# Designing a nanobody against an FkbM methyltransferase domain protein

The target is a methyltransferase FkbM domain-containing protein from Marinilabiliaceae.

Target sequence: MSGITKFLIWLSPRKLFINAQVKIEKSWLGSNYGGFYVHLPILDASSTVFSFGVGEDISFDQALIEEKEVSVQTFDPTPRVNEFIQPHLLKNENLSFSNYGLAAQNGEVLFYPPEDAVHVSCSVVPNKQTRESAYKVQMKRLVSILEEKDIGEIDLLKLDIEGGEYDVIPDIVKDKIRIKQLQLEIHPDLFPDGRQKTKKLIKLLNEAGFKIFGVSDTCRELSFINVDFV

Starting nanobody, numbered sequentially along its chain: QVQLVESGGGLVQPGGSLRLSCAASRSLSSFRYVGWYRQAPGKERESVASHLSFGSPSYADSVKGRFTISRDNAKNTVYLQMNSLKPEDTAVYYCTTPEYGSRDRSWGQGTQVTVSS

Predicted starting complex, target first:
């Protein structure tokens, strides 16, 4: 009962209204809840496509490949996602995966899982078993990723990074990275000032030449075109 | 699913301090985010503080400067240090993180904080 009540309260963030700012041809790609509007005419098989935070739903990435025969590079720092994606990589030459995440700073962190799924450890000291099962989580800045791959611009960037967008987008804009279109999942409900953070984020993107051309029914999946580059 | 357990609540006089803990049953599904919320009697649940692993913490205006969120990855635990407590801070405090592969969140059971003279 309390879980259902908490879930219903969590749905209240639907009241954040966001409207498209420009009208261009758009198509919905991906699952009903994990997809985005895409402006397909500017994409082709040679386009550079990066998809961050893919989780266990790659329907958007697969749909892009089906529509344009484009190569899609996917990224997620989560070990479970690394396991999930391996069979899909074998089936599709146009899909690749890197087991690191996107952040506003480069960094590496060790995570120590709890010893027991039902016991929540308030314990202060990792034991020998916990230490031996630790996993590294790597995070990189977009400019660092582009330098490593010798890439000068991105034709499509998808971000679903669980609240990290509020730090990453300013970093991207400051570095003046050339991105033709951006598919962004926003997470205003994660933060006390989430509505204000989201408005500020959209204003920053607008000042950098990005205009919203597609908005999902939940107002969480936003699609931007950069009017300066297309 | 991730199980979350809050602890550290209790009764404290105005001006006092408490430290809340949020411990997870396994590695957090989101390496980026853990949030603290509170709900006072007769009021809606409100966000209090947010922690990002590679980002800036955020605080509600009503607690800024008094509350500090922090994370200890070795212990898989997030803390909320609450200083200069006021009667208005009386509430059940909950921690939350997004569930992996879903738009739903995992919530803890909550811990009661009561600030009363």
């Amino acid at each position: 009962m309390s879980g259902i009540t908490k879930f219903l309260i969590w749905l209240s963030p639907r009241k954040l209204f966001i409207n498209a700012q420009v009208k261009i041809e758009k198509s919905w790609l991906g699952s009903n809840y994990g997809g985005f509007y895409v402006h397909l005419p500017i994409l082709d098989a040679s386009s550079t496509v990066f998809s961050f935070g893919v989780g266990e739903d790659i329907s958007f990435d697969q749909a892009l490949i089906e529509e344009k025969e484009v190569s899609v590079q996917t990224f997620d720092p989560t070990p479970r996602v690394n396991e999930f994606i391996q069979p899909h990589l074998l089936k599709n030459e146009n899909l690749s995966f890197s087991n690191y995440g996107l952040a506003a700073q480069n960094g590496e962190v060790l995570f120590y899982p709890p010893e027991d799924a039902v016991h929540v450890s308030c314990s202060v000291v990792p034991n020998k078993q916990t230490r031996e099962s630790a996993y590294k989580v790597q995070m990189k800045r977009l400019v660092s990723i582009l330098e490593e791959k010798d890439i000068g611009e991105i034709d499509l960037l998808k971000l679903d990074i669980e609240g990290g967008e509020y730090d990453v987008i300013p970093d991207i804009v400051k570095d003046k990275i050339r991105i033709k279109q951006l598919q962004l999942e926003i997470h205003p409900d994660l933060f006390p000032d989430g509505r204000q953070k989201t408005k500020k984020l959209i204003k920053l993107l607008n000042e950098a030449g990005f205009k919203i051309f597609g908005v999902s029914d939940t107002c969480r999946e936003l699609s931007f075109i950069n009017v300066d580059f297309v | 699913q991730v199980q979350l357990v809050e602890s550290g609540g209790g009764l404290v006089q105005p001006g006092g301090s408490l430290r809340l803990s949020c411990a997870a049953s396994r590695s957090l599904s989101s390496f980026r985010y853990v949030g603290w919320y509170r709900q006072a009697p007769g009021k809606e649940r409100e966000s209090v503080a947010s922690h990002l692993s590679f980002g800036s913490p955020s605080y509600a205006d009503s607690v800024k400067g008094r509350f500090t969120i922090s994370r200890d990855n070795a212990k898989n635990t997030v803390y909320l240090q609450m200083n200069s407590l006021k009667p208005e801070d009386t509430a059940v405090y909950y921690c939350t993180t997004p569930e992996y592969g879903s738009r739903d969140r995992s919530w803890g059971q909550g811990t009661q904080v009561t600030v009363s003279s």

All structures and binding effects here are computed, so experiments might show something different.

## CDR3 and CDR1

After the CDR3 swap P98I, is the nanobody predicted to bind more or less avidly? More avidly, it seems. Pro98 only grazes the target's Glu162 and Leu190, and Ile98 only grazes Leu190, so direct contact explains little.

The pose shifts, however, bringing CDR1 against the target's Leu110, Tyr112 and Pro114, while the binder's Ser50, Ala74 and Tyr100 give up some packing. Replacing the rigid proline may let the loops settle differently. This variant becomes the best design so far.

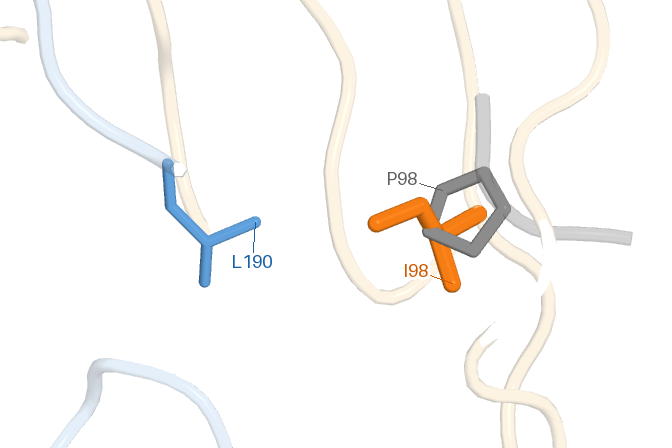
P98I near the target's Leu190, with the old binder laid onto the new pose, the old side chain gray, the new one orange and target residues blue. The close-ups each come from a single predicted structure, whose polar contacts are dashed; the text counts only contacts that most of the models share.

Is R32I, in CDR1, favourable or unfavourable for predicted binding? Unfavourable. Arg32 lies against the target's Glu162, forms a salt bridge with it and hydrogen-bonds to its backbone. Isoleucine keeps only the packing. An acidic neighbour probably prefers a positive partner to a hydrocarbon, and Arg32 stays.

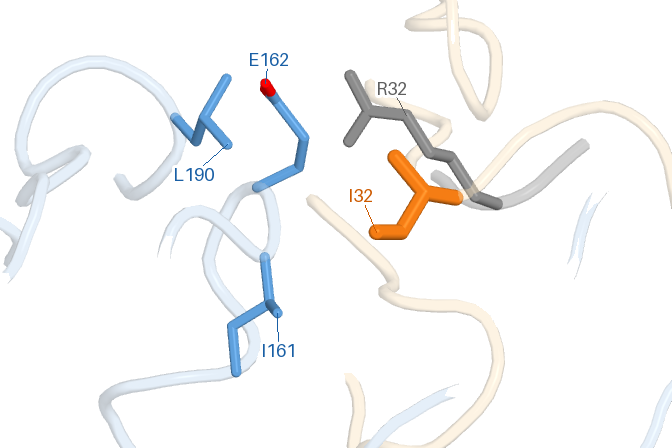
R32I beside the target's Ile161, Glu162 and Leu190.

Do L28I in CDR1 and Y100F in CDR3 together improve or worsen modelled binding? They improve it. Neither leucine nor isoleucine at binder position 28 makes steady contact with the target. At position 100, both rings rest on the target's Phe111 and Val137.

Dropping a hydroxyl could suit that nonpolar patch, but the pose also moves, and neither swap can be credited alone. Both are carried forward.

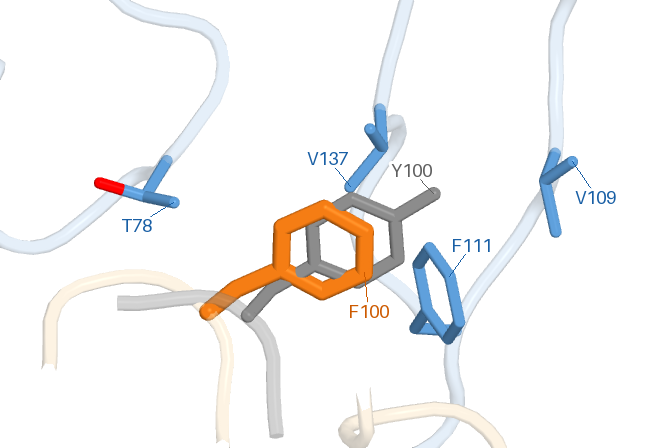
Y100F among the target's Thr78, Val109, Phe111 and Val137.

## Aromatic contacts and the acidic patch

Is predicted binding enhanced by the CDR2 variant F54L? No, it is greatly diminished. Phe54 covers the target's Gly107, Val109 and Met139, whereas leucine reaches only Val109 and Met139. The pose shifts, and the binder's Phe100 loses touch with the target's Val137.

Leucine is hydrophobic too, so this surface probably needs the breadth of a flat ring. Phe54 is retained.

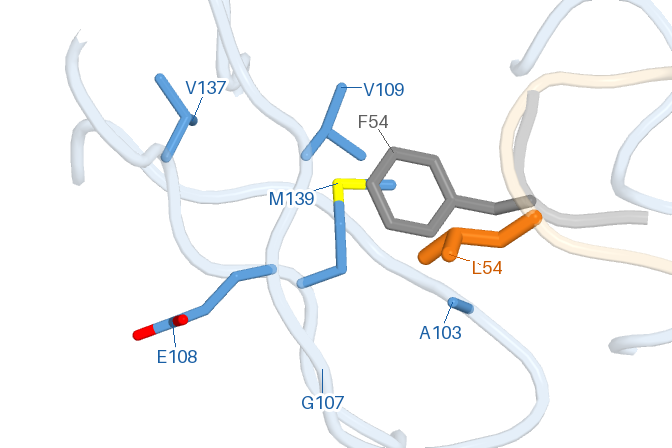
F54L by the target's Gly107, Val109, Val137 and Met139.

With Y33F in CDR1, should we expect more or less avid binding? Less avid, it seems. The binder's Tyr33 leans on the target's Leu190 and hydrogen-bonds to its backbone. Phenylalanine still leans there but has no hydroxyl for the bond.

The pose also changes, and the binder's Ser56 gains a backbone hydrogen bond to the target's Asp167, so the missing bond may not be the cause by itself. The swap is dropped.

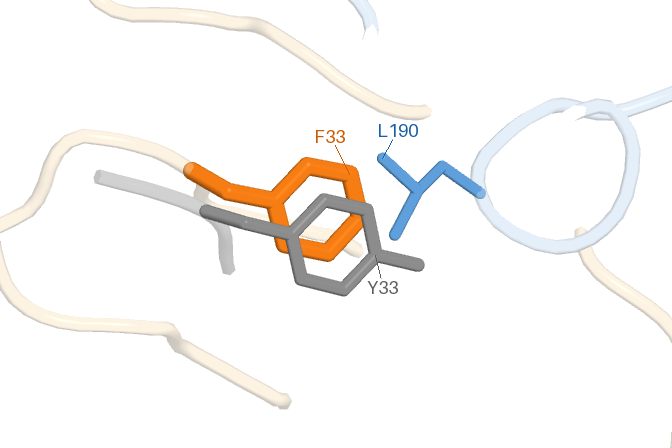
Y33F next to the target's Leu190.

Is pairing S29G in CDR1 with R103Y in CDR3 favourable or unfavourable in the model? Unfavourable. Ser29 brushes the target's Tyr112, and in the shifted pose glycine brushes Val109 and Phe111 instead. Arg103 forms salt bridges with the target's Asp160, Glu162 and Glu185, while tyrosine only skims the target's Gly55 and Glu162.

A bulky, neutral ring may fit this acidic patch poorly, though the glycine could also contribute by loosening CDR1. Neither swap is kept.

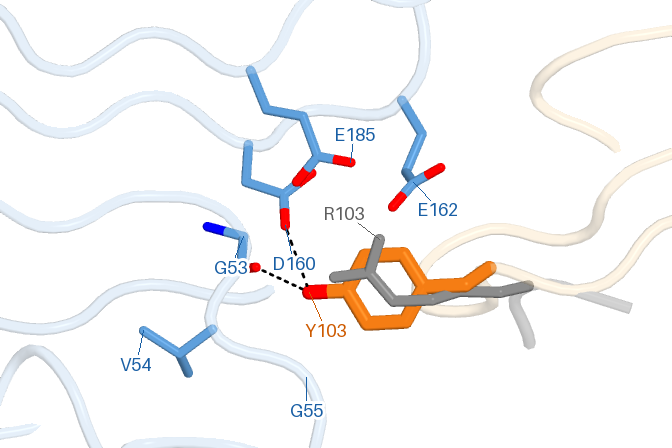
R103Y facing the target's Gly55, Asp160, Glu162 and Glu185.

## The CDR2 face

Can you tell whether G55Y improves or worsens predicted binding? It improves it. The binder's Gly55 has no side chain and hardly meets the target's Asp167. Tyrosine lies across the target's Ala103, Gly164 and Asp167 and hydrogen-bonds to the backbone of Leu102.

As the pose adjusts, the binder's Ser56 bonds to Asp167 through both backbone and side chain, although Arg32 loses its hydrogen bond to the target's Glu162 backbone. The ring appears to fill unused space, with its polar tip anchoring it. Tyr55 joins the best design so far.

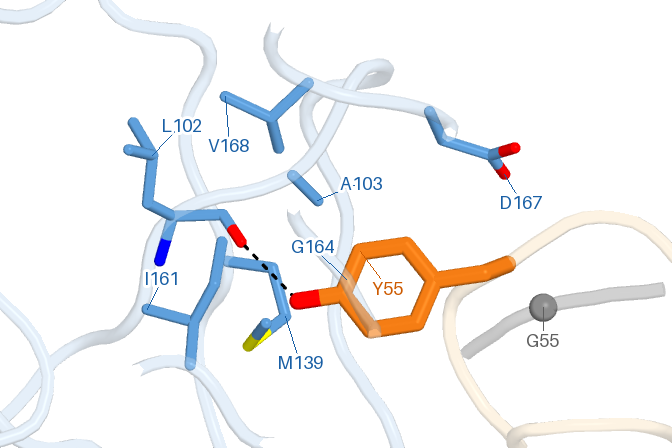
G55Y among the target's Leu102, Ala103, Gly164 and Asp167.

Does the variant combining S50G and L52Y enhance computed binding? No, it diminishes it sharply. Before these swaps, Ser50 hydrogen-bonds to the backbone of the target's Leu190, and Leu52 nestles against Gly163 and Phe191. Afterwards the nanobody cannot be placed reliably, so there are no new contacts to read.

Glycine removes a hydroxyl and tyrosine may crowd a snug site, but these possibilities cannot be separated. Both swaps are discarded.

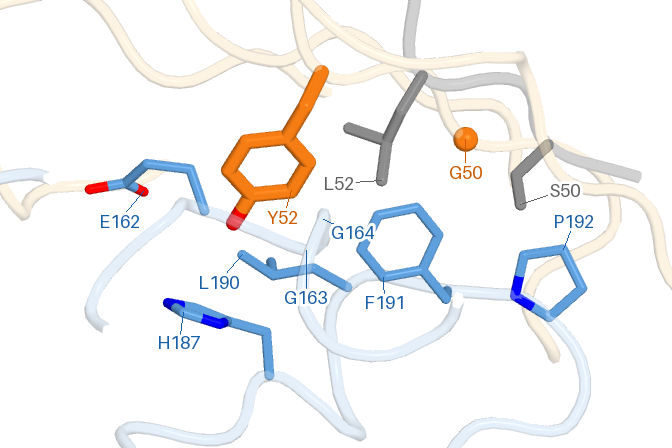
L52Y and S50G near the target's Gly163, Leu190 and Phe191.

After S50P alone, is binding predicted to be more or less avid? Far less avid, it seems. Proline touches the target's Leu190, Phe191 and Pro192, but cannot donate the hydrogen bond that serine makes.

The pose shifts and new contacts form elsewhere, yet the binder's Tyr33 loses its bond to Leu190, and Ser56 loses its bonds to the target's Asp167. Proline may distort the strand leading into CDR2, at a cost that extra packing does not repay. Ser50 stays.

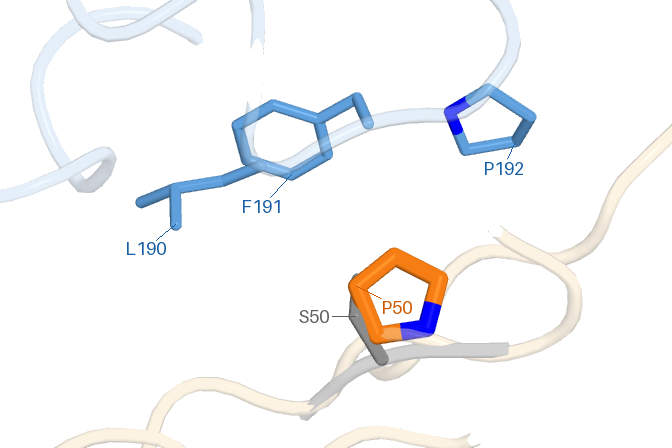
S50P against the target's Leu190, Phe191 and Pro192, with the old binder laid onto the new pose.

## CDR1 and CDR3 around Tyr112 and Glu162 of the target

Is G101M, in CDR3, expected to be favourable or unfavourable for binding? Neither; it looks neutral. The backbone of Gly101 hydrogen-bonds to the target's Arg80. Methionine trades that bond for glancing contacts with Thr78, Pro79, Arg80 and Pro114. The changes may offset each other, or both may matter little. Glycine is kept.

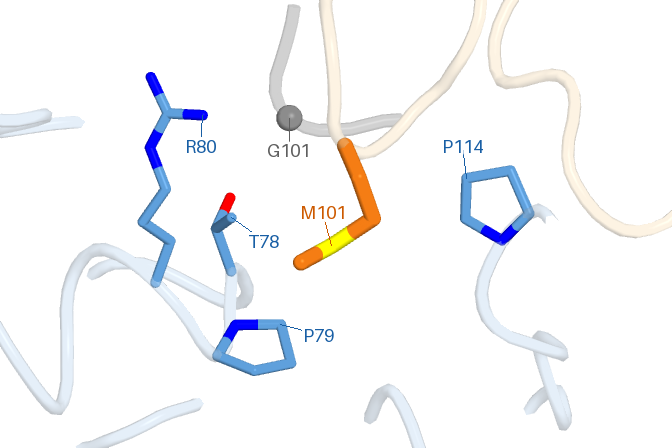
G101M near the target's Thr78, Pro79, Arg80 and Pro114.

Does S29A improve or worsen modelled binding? Neither, apparently. Ser29 sits loosely by the target's Leu110, Phe111 and Tyr112, and alanine settles against Tyr112. Such a small nonpolar contact probably adds too little to register, and the swap is not adopted.

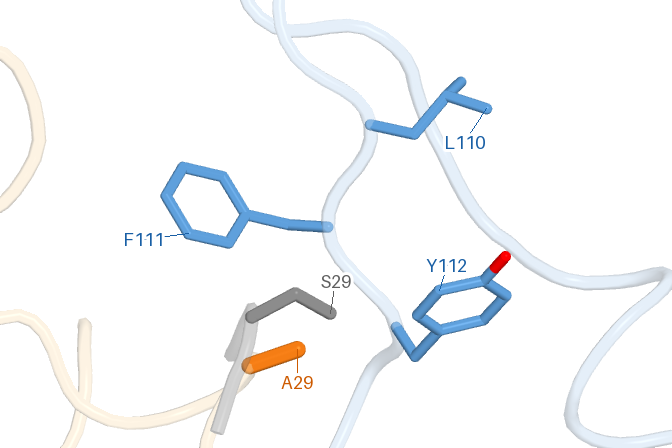
S29A alongside the target's Leu110, Phe111 and Tyr112.

Is predicted binding enhanced by the CDR1 variant S27G? No, it is essentially unaltered. Ser27 just reaches the target's Tyr112, and glycine makes no lasting contact. This position seems to bear little load, and the best design so far stands.

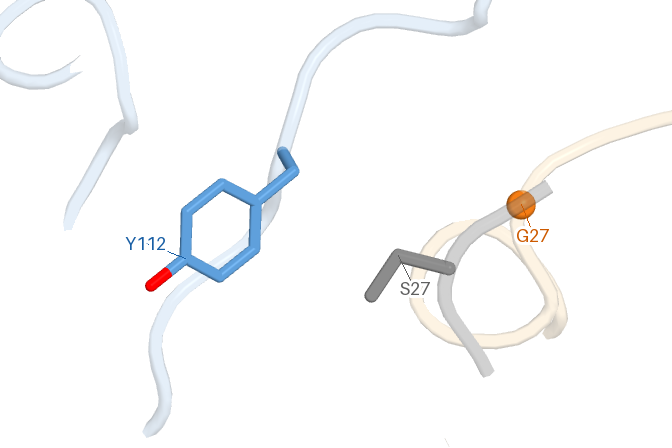
S27G near the target's Tyr112.

With Y33S and R103Q together, does the modelled nanobody bind more or less avidly? Apparently neither; binding looks unchanged. The binder's Tyr33 gives up its packing and hydrogen bond at the target's Leu190, and Arg103 its salt bridge to Glu162. Neither replacement holds steady contact. The binder's Leu52 now meets Leu190, but Arg32, Tyr37 and Gly101 each lose an interaction.

The contacts do not explain why so many losses cost so little. The result suggests that neither the Tyr33 bond nor the charge at 103 is indispensable, despite the earlier setbacks with Y33F and the pair containing R103Y. These swaps are not carried forward.

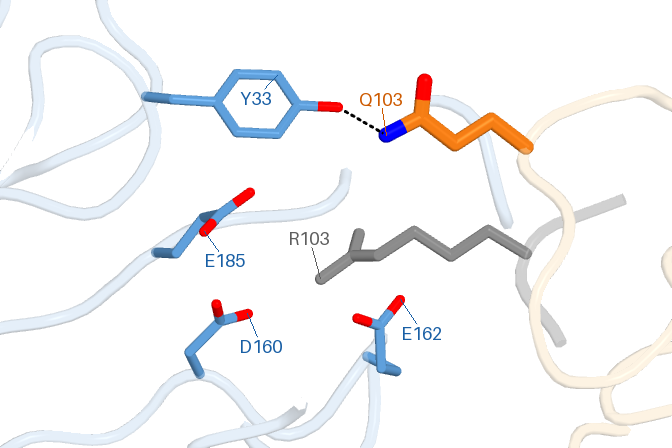
R103Q by the target's own Tyr33, Asp160, Glu162 and Glu185.

Is R103K favourable or unfavourable for predicted binding? Neither; it looks neutral. Lysine keeps the salt bridge to the target's Glu162 despite a shift in pose. Either flexible, positive side chain seems to serve, and arginine remains.

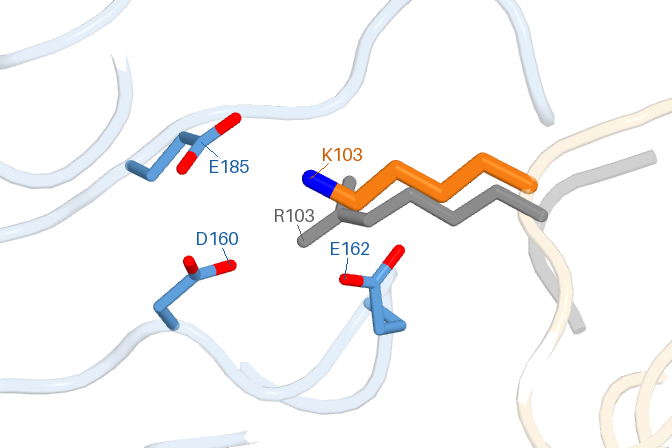
R103K opposite the target's Asp160, Glu162 and Glu185.

Can you tell whether S30R, in CDR1, improves or worsens computed binding? It does neither. Ser30 only grazes the target's Tyr112, whereas arginine hydrogen-bonds to the backbone of Pro113 and forms a salt bridge with Glu115.

Meanwhile the pose moves, and the binder's Tyr33, Tyr37 and Gly101 lose their hydrogen bonds to the target's Leu190, Asp189 and Arg80, respectively. Gains and losses may cancel, and Ser30 is retained.

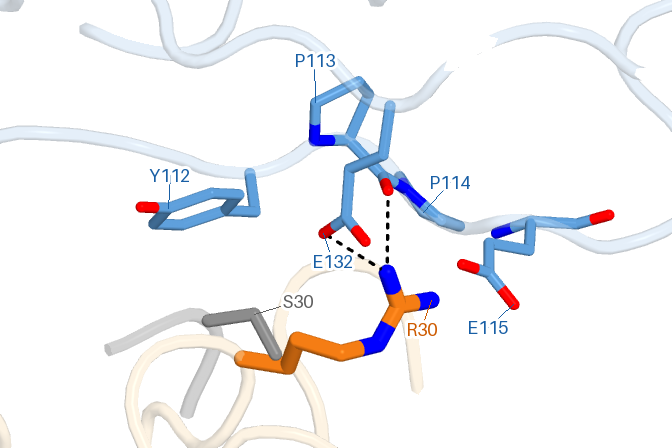
S30R near the target's Tyr112, Pro113 and Glu115.

Is binding predicted to be enhanced by combining F100R and R103Y? No, it is diminished. Phe100 spans the target's Pro77, Thr78, Phe111 and Val137, while arginine keeps only Phe111. Tyrosine at 103 replaces the salt bridge to the target's Glu162 with a faint touch. The pose shifts, and the binder's Tyr33 and Gly101 lose their hydrogen bonds.

A charged chain probably suits the largely nonpolar patch poorly, but R103Y also appeared in an earlier losing pair, so the blame cannot be assigned. Neither swap is kept.

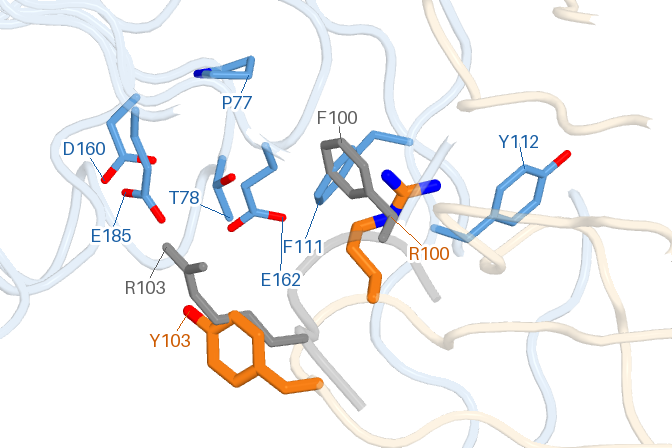
F100R and R103Y with the target's Pro77, Thr78, Phe111 and Glu162.

## What this target wants from a binder

The best design overall carries L28I, G55Y, P98I and Y100F. It is predicted to bind far better than the starting nanobody, with a confidently modelled interface.

Its sequence: QVQLVESGGGLVQPGGSLRLSCAASRSISSFRYVGWYRQAPGKERESVASHLSFYSPSYADSVKGRFTISRDNAKNTVYLQMNSLKPEDTAVYYCTTIEFGSRDRSWGQGTQVTVSS

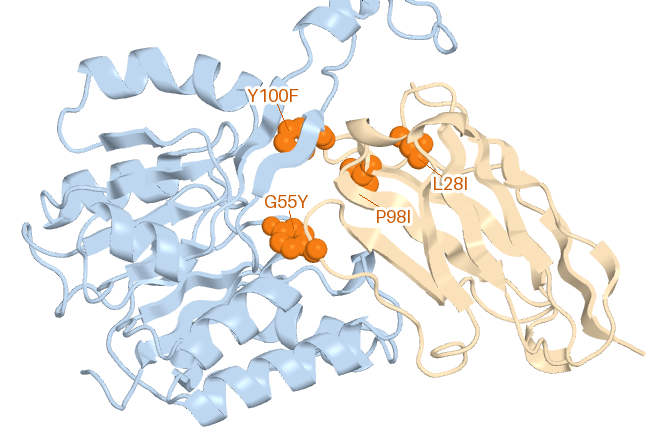
The whole final complex, with the target pale blue, the binder pale orange and side chains that differ from the start as orange spheres.

The predictions favour aromatic rings on the target's nonpolar surfaces: the binder's Phe54 over Val109 and Met139, and Tyr55 over Ala103 and Gly164, where it can bond to the Leu102 backbone. Phe100 covers the target's Phe111 and Val137, though its benefit is seen only together with L28I. Isoleucine is preferred to proline at 98, possibly for loop shape.

Among polar contacts, the predictions favour a positive Arg32 against the target's Glu162 and a small hydrogen-bonding Ser50 at the Leu190 backbone, with Leu52 nearby against Gly163 and Phe191. At binder position 33, tyrosine is preferred to phenylalanine, although serine is tolerated alongside R103Q. Position 103 accepts arginine or lysine, and the single swaps at 27, 29, 30 and 101 change little.

The predictions most strongly disfavour leucine at 54, proline at 50 and the pair S50G and L52Y. They also argue against isoleucine at 32 and both combinations containing R103Y.